User: The target is a helix-turn-helix domain protein from unclassified Pelotomaculum.

Target sequence: MPERAILKKHREKLGLTQQQVADIASINIRQYQRFESGERRISGTSFRIGAAIADILELDVHELVYNHTVEAYLKEKKEMERLKNQSEEE

Starting minibinder: SKEEKTKRALKVLYKAKGRAVINNDSEKEVKEDVEKAFKELGLDDEKLKKGTVEFFLKAIENPEEIFSKVLFEFRILVLKRLQPEKAKEILSQ

Structure prediction before any mutation:
Amino acid sequence: MPERAILKKHREKLGLTQQQVADIASINIRQYQRFESGERRISGTSFRIGAAIADILELDVHELVYNHTVEAYLKEKKEMERLKNQSEEE
Amino acid sequence: SKEEKTKRALKVLYKAKGRAVINNDSEKEVKEDVEKAFKELGLDDEKLKKGTVEFFLKAIENPEEIFSKVLFEFRILVLKRLQPEKAKEILSQ
């Protein structure tokens, strides 16, 4: 199940609107909507925002970010290396 | 099993860390948060407890750090104590 679907499922289970989640997390609704559309992933946001959303939606961050597999870790490591290489080229 | 104990520990400690950052807990409150979590988990590893407190304080001081980076660093801290072979495998890649 993709991250965006996990977020929506948990929000709807709790009876929360996207605006309510955004308000509690202290972000605007457009920032929150990017997570539910898949334009952004929780893994790439700040710890404050990611921790807030995970707490509000009662998410297991291991299931969401790492899912306890080597494949999830390797995917994240590759992304961090890509960002580092981009920075060095600047 | 070791894997399930580690999974439960990470779940509880990640939640406690997120709450501490959201609430901007003091050092005293962080120590209390971690003590409570370790009691819930049945963990009495003092080196892990001390490292956990230090890591919570670091996260509170740097709330804008990238979420996945913070989670990865903490996961390695926990794995080094609870599943050292898995920590070694992950770090060798």

All structures and binding effects here are predictions, not measurements, and may be mistaken.

Does the binder substitution P63→L weaken or strengthen binding to the target?

Expert: It weakens predicted binding. The binder's P63 sits in a loop and makes backbone hydrogen bonds with target F47 and R48. Proline's rigidity may hold that loop in shape, but the mutant cannot be placed reliably, so its contacts are unknown. The starting sequence remains the working design.

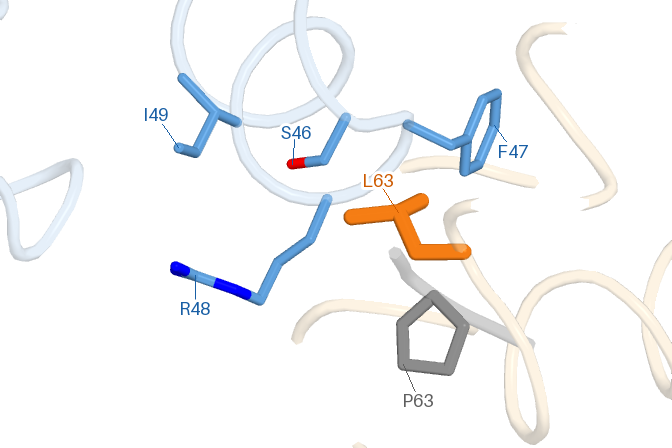
P63→L overlaid on the earlier pose near target F47 and R48, with the old side chain gray, the new one orange and target residues blue. Throughout, dashed lines are the polar contacts of just the one model drawn; some don't hold up in repeat predictions, and the text doesn't count them.

User: Do K17→M and R75→Y disrupt the binder's association with the target?

Expert: No, they greatly promote it in the prediction. In binder helix 4, R75 only grazes target Y66, whereas Y75 rests against it and forms a hydrogen bond. In helix 1, M17 keeps lysine's contact with target F47 without putting a charge near the ring. Either could account for the gain, and both enter the working design.

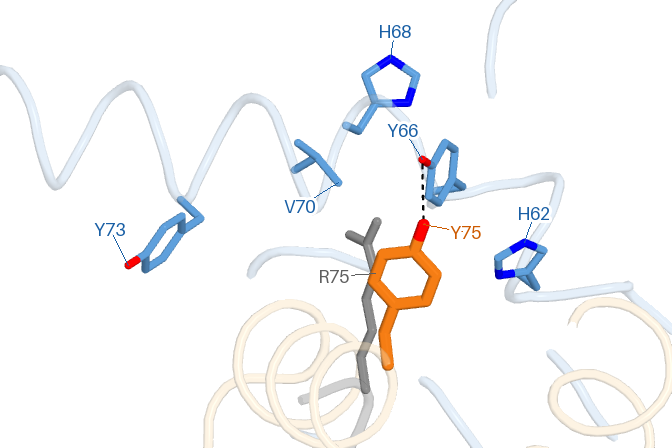
R75→Y with target H62, Y66, V70 and Y73.

User: After L71→F, does binding to the target go down?

Expert: No, predicted binding goes up. The leucine in binder helix 4 touches target V61 and V65. Phenylalanine keeps both and also reaches target H62, Y66 and T69, suggesting that the larger ring fills this patch more completely. F71 is carried forward.

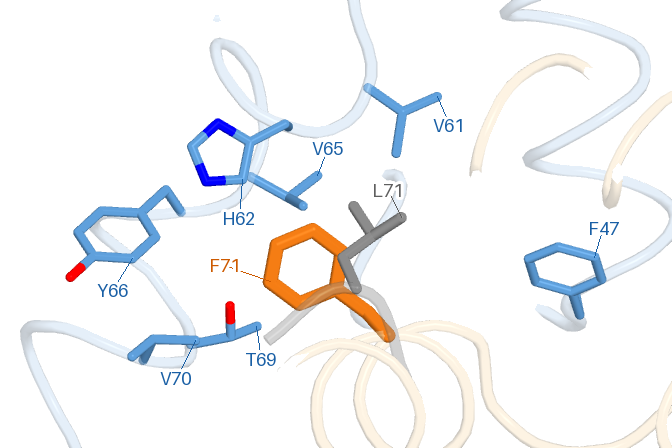
L71→F among target V61, H62, V65, Y66 and T69.

User: Do E65→M and F67→W weaken or strengthen binding?

Expert: They are predicted to weaken it sharply. The binder's F67 nestles among target I42, S43, F47, G50, V61 and V65. Tryptophan keeps these neighbors and adds target T69, while M65 retains the loop's backbone bond to target F47. The contacts don't explain so large a loss, though the bulkier ring may fit poorly.

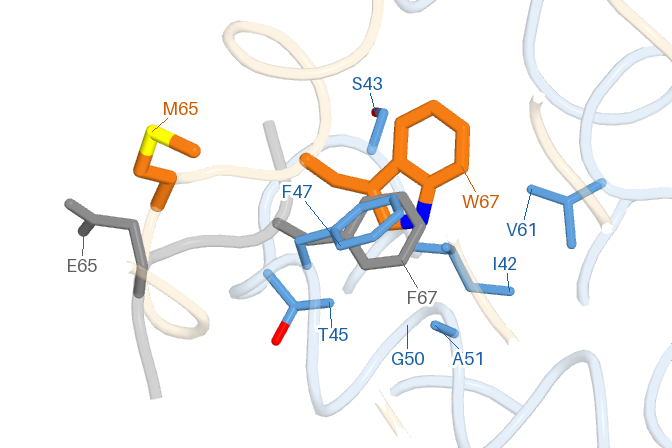
F67→W and E65→M with target I42, S43, F47 and G50.

User: Does E65→W alone disrupt association?

Expert: Yes, modelled association suffers. The backbone bond to target F47 survives, but the neighboring binder residue E64 loses its hydrogen bond to target S46 and its salt bridge to target R48. The side chain at 65 may therefore matter indirectly, by helping to position its neighbor.

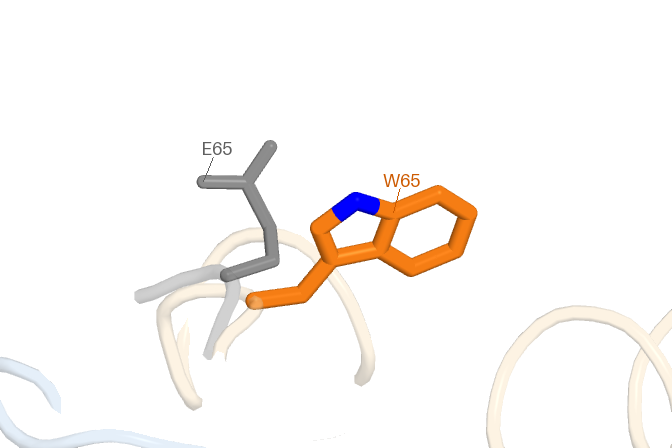
E65→W, with no target residue near enough to show.

User: With K11→M, M17→G and K86→A, does binding drop?

Expert: Yes, it drops steeply in the prediction. M11 still touches target D60, but G17 gives up target F47, and A86 in helix 5 loses a faint contact with target Y66. Glycine removes packing and may destabilize binder helix 1, making it a plausible cause, though its effect isn't isolated.

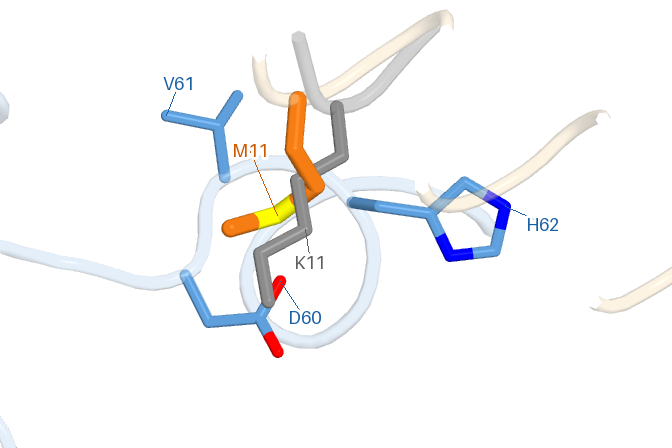
K11→M beside target D60, V61 and H62.

User: Is binding weaker or stronger with V21→Q, I22→T and E65→R?

Expert: It is predicted to be weaker. Q21 keeps valine's contacts with target F47 and R48, and R65 keeps the backbone bond. However, I22 in binder helix 1 lies against target A51, A52 and D55, and the smaller threonine finds no lasting partner. That loss could contribute, as could the reversed charge at binder position 65.

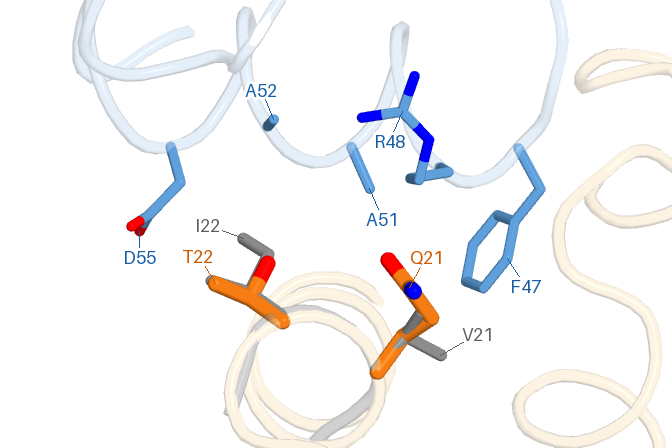
V21→Q and I22→T with target F47, R48, A51, A52 and D55.

User: Do R19→K and F67→M interfere with association?

Expert: Yes, computed association is much poorer. K19 preserves the salt bridge to target D55 but not arginine's packing against it. M67 stays in the phenylalanine's pocket without reaching target V61 and V65. An underfilled pocket is a reasonable inference, although both substitutions may play a part.

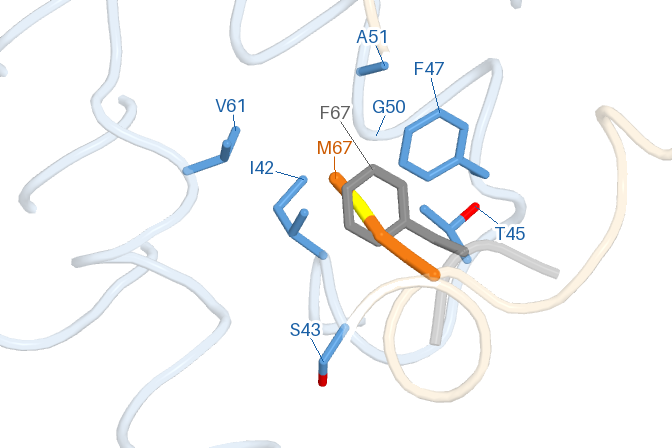
F67→M among target I42, S43, F47, G50 and V61.

User: After V21→W and E65→L, does binding fall?

Expert: Yes, predicted binding falls a long way. W21 keeps its contacts with target F47 and R48 and adds a hydrogen bond to the latter's backbone, while L65 retains its own backbone bond. Elsewhere, binder L10, I22 and E64 lose interactions with target H62, A51 and S46, respectively. The new bond may come at the cost of the surrounding fit.

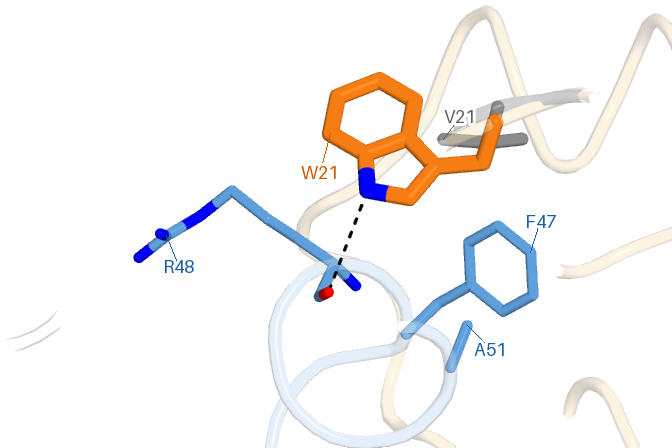
V21→W beside target F47, R48 and A51.

User: Do K7→Y and I22→K loosen or tighten binding?

Expert: They are expected to loosen it. In binder helix 1, K7 has no stable partner, while Y7 hydrogen-bonds to target D60 and touches target H62. But K22 abandons isoleucine's patch on target A51, A52 and D55, merely brushing target I24. Losing that largely nonpolar contact may outweigh whatever tyrosine adds.

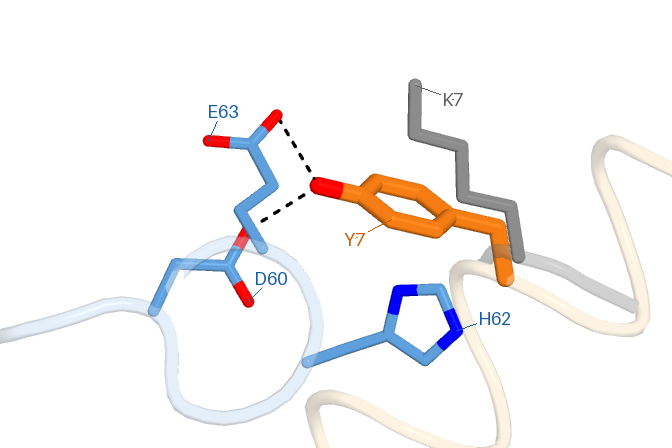
K7→Y near target D60, H62 and E63.

User: Do V70→I and F71→R disrupt association?

Expert: Yes, severely, according to the prediction. In the working design, V70 touches target F47, and F71 covers the patch around target V61 and V65. The mutant has no dependable bound structure to inspect. Burying arginine's charge against valines would probably be costly, but the extra bulk at binder position 70 could also matter.

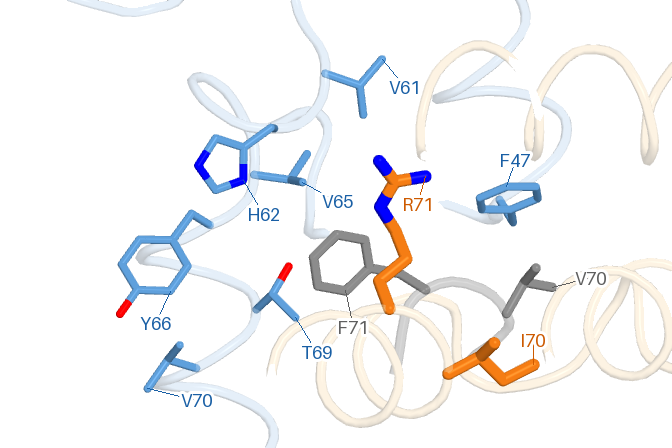
F71→R and V70→I with target F47, V61, V65 and Y66.

User: With V21→Q and F71→H, does binding go down?

Expert: No, predicted binding stays about level. Q21 again keeps contact with target F47 and R48. H71 loses packing against target V61 and Y66, but still touches target V65 and forms hydrogen bonds to target H62 and T69. Those polar interactions may compensate for the smaller ring. The working design keeps V21 and F71.

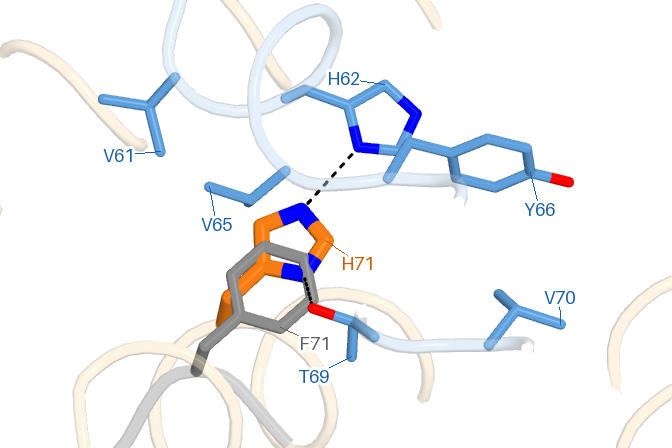
F71→H among target H62, V65, Y66 and T69.

User: Do M17→L and F71→L weaken or strengthen binding?

Expert: They weaken it in the prediction. L17 touches target F47 as methionine does. L71 contacts target F47, V61 and V65 but no longer reaches target H62, Y66 or T69. This agrees with the earlier single substitution favoring phenylalanine over leucine, and leaves the effect of L17 unresolved.

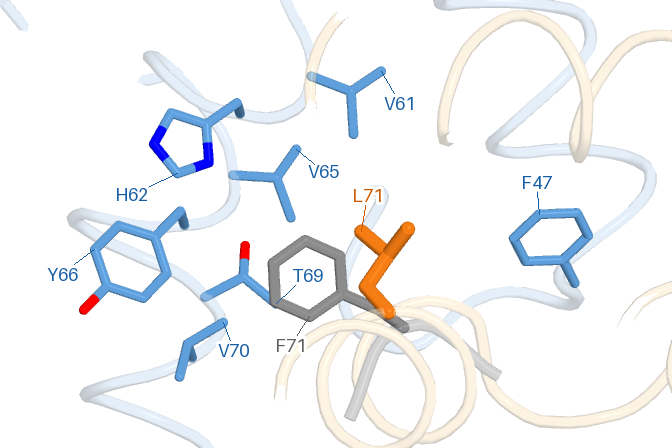
F71→L with target F47, V61, H62, V65, Y66 and T69.

User: Is association disrupted by L10→R, R19→K and I22→G?

Expert: Yes, it is predicted to suffer. All three lie in binder helix 1. K19 keeps both the packing and the salt bridge with target D55, but R10 only skims target H62, where leucine sits snugly, and G22 leaves the patch around target A52 uncovered. Lost packing and a more flexible helix are both possible causes.

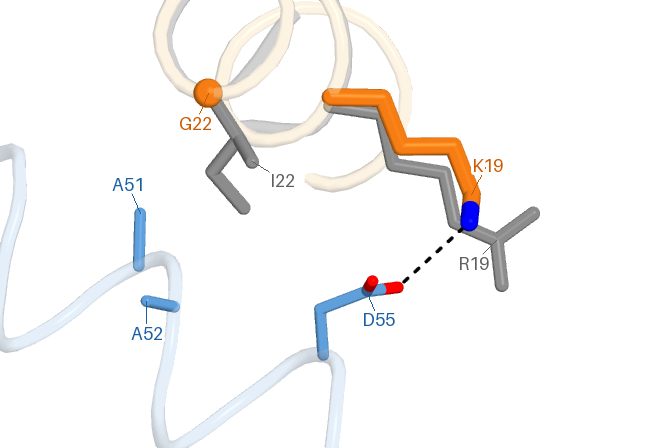
R19→K and I22→G beside target A51, A52 and D55.

User: After R8→E, L10→F and K11→L, does binding decrease?

Expert: No, computed binding increases. Binder position 11 shifts from target D60 to target H62, while F10 leaves that histidine and just grazes target V61. Position 8 has no persistent target contact before or after. The binder's unchanged K7 now forms a salt bridge with target D60, and its Y14 trades target H62 for F47. This rearrangement along helix 1 may explain the gain, but no single substitution can take the credit. All three join the working design.

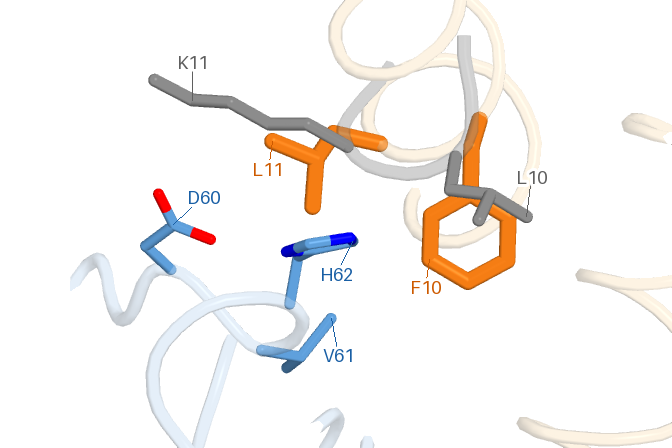
K11→L and L10→F near target D60, V61 and H62.

User: Do E65→H and F67→N disrupt association?

Expert: Yes, modelled association is far weaker. Both positions keep their backbone bonds, and N67 adds a hydrogen bond to the backbone of target I42. Yet it loses the ring's packing against target I42, G50, V61 and V65. A small polar side chain seems a poor match for this hydrophobic pocket, though H65 may share the blame.

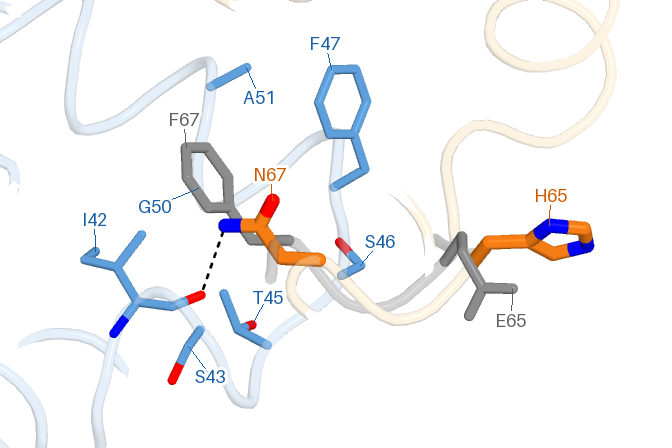
F67→N and E65→H with target I42, S43, T45 and F47.

User: Do R19→I and I66→A make binding weaker or stronger?

Expert: Much weaker, by prediction. I19 cannot form arginine's salt bridge and scarcely reaches target D55. In the binder's loop, A66 loses isoleucine's contact with target G44, leaving only glancing contacts with target T45 and F47. Separate attachment points are lost together, so their shares of the effect are unknown.

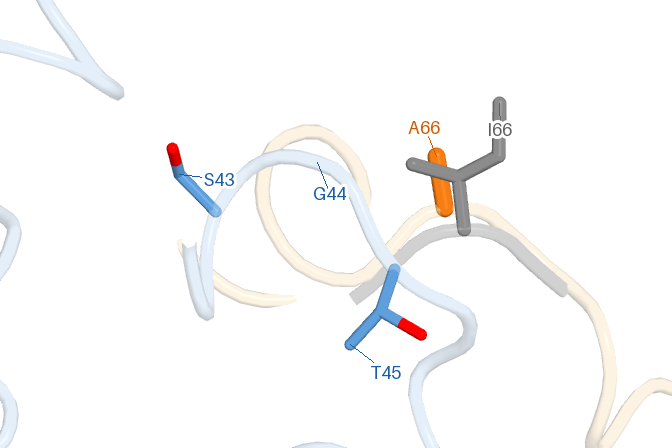
I66→A beside target S43, G44 and T45.

User: After E65→F, does binding go down?

Expert: Yes, predicted binding declines. As with tryptophan here, the backbone bond to target F47 holds, while binder E64 loses its hydrogen bond to target S46 and its salt bridge to target R48. The repeated pattern suggests that an aromatic residue at 65 unsettles its neighbor. The working design keeps E65.

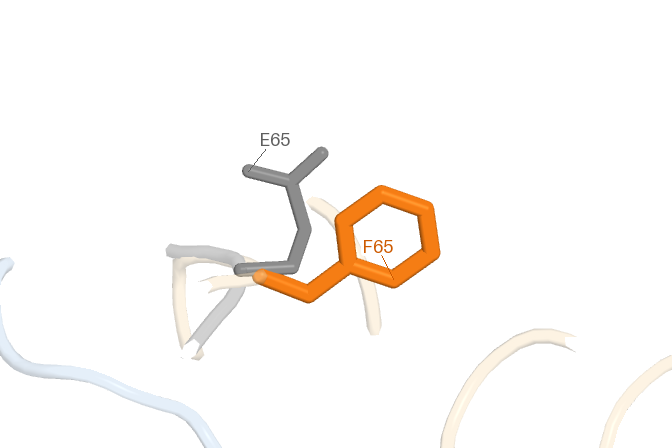
E65→F, with no target residue close enough to appear.

User: Which design comes out best overall?

Expert: The one carrying R8→E, L10→F, K11→L, K17→M, L71→F and R75→Y. It is predicted to bind far better than the starting design, and its interface is modelled with confidence.

Final sequence: SKEEKTKEAFLVLYKAMGRAVINNDSEKEVKEDVEKAFKELGLDDEKLKKGTVEFFLKAIENPEEIFSKVFFEFYILVLKRLQPEKAKEILSQ

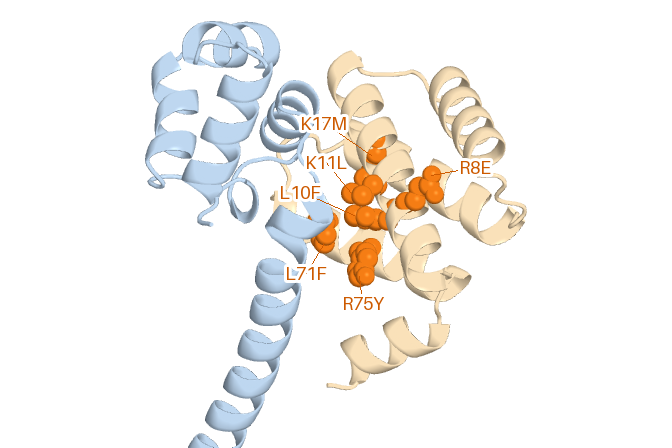
The whole final complex, with the target pale blue, the binder pale orange and side chains that differ from the start as orange spheres.

User: What does this target want from a binder?

Expert: The predictions favor an aromatic face on binder helix 4. F67 fills the pocket between target I42, F47 and V65, F71 spreads from target V61 to T69, and Y75 lies against target Y66. Histidine appears tolerable at 71, at least alongside Q21. On binder helix 1, the favored design surrounds target F47 with Y14, M17 and V21, and sets the nonpolar L11 and I22 against target H62 and A52, respectively.

Around this core, they favor complementary charges: binder K7 with target D60 and E63, binder K15 and R19 with target D55, and binder E64 with target R48. They also favor leaving binder P63 through S68 intact, since this stretch makes backbone hydrogen bonds with target S43, T45, F47 and R48.

The clearest things to avoid in the binder are leucine at 63 or 71 and a large aromatic residue at 65. Mutants with several substitutions also argue, less directly, against replacing F67 or I22, putting glycine in helix 1, losing the charge at 19, or placing tryptophan at 21 or arginine at 71. An added hydrogen bond is no guarantee of better predicted binding when nonpolar packing is lost along with it.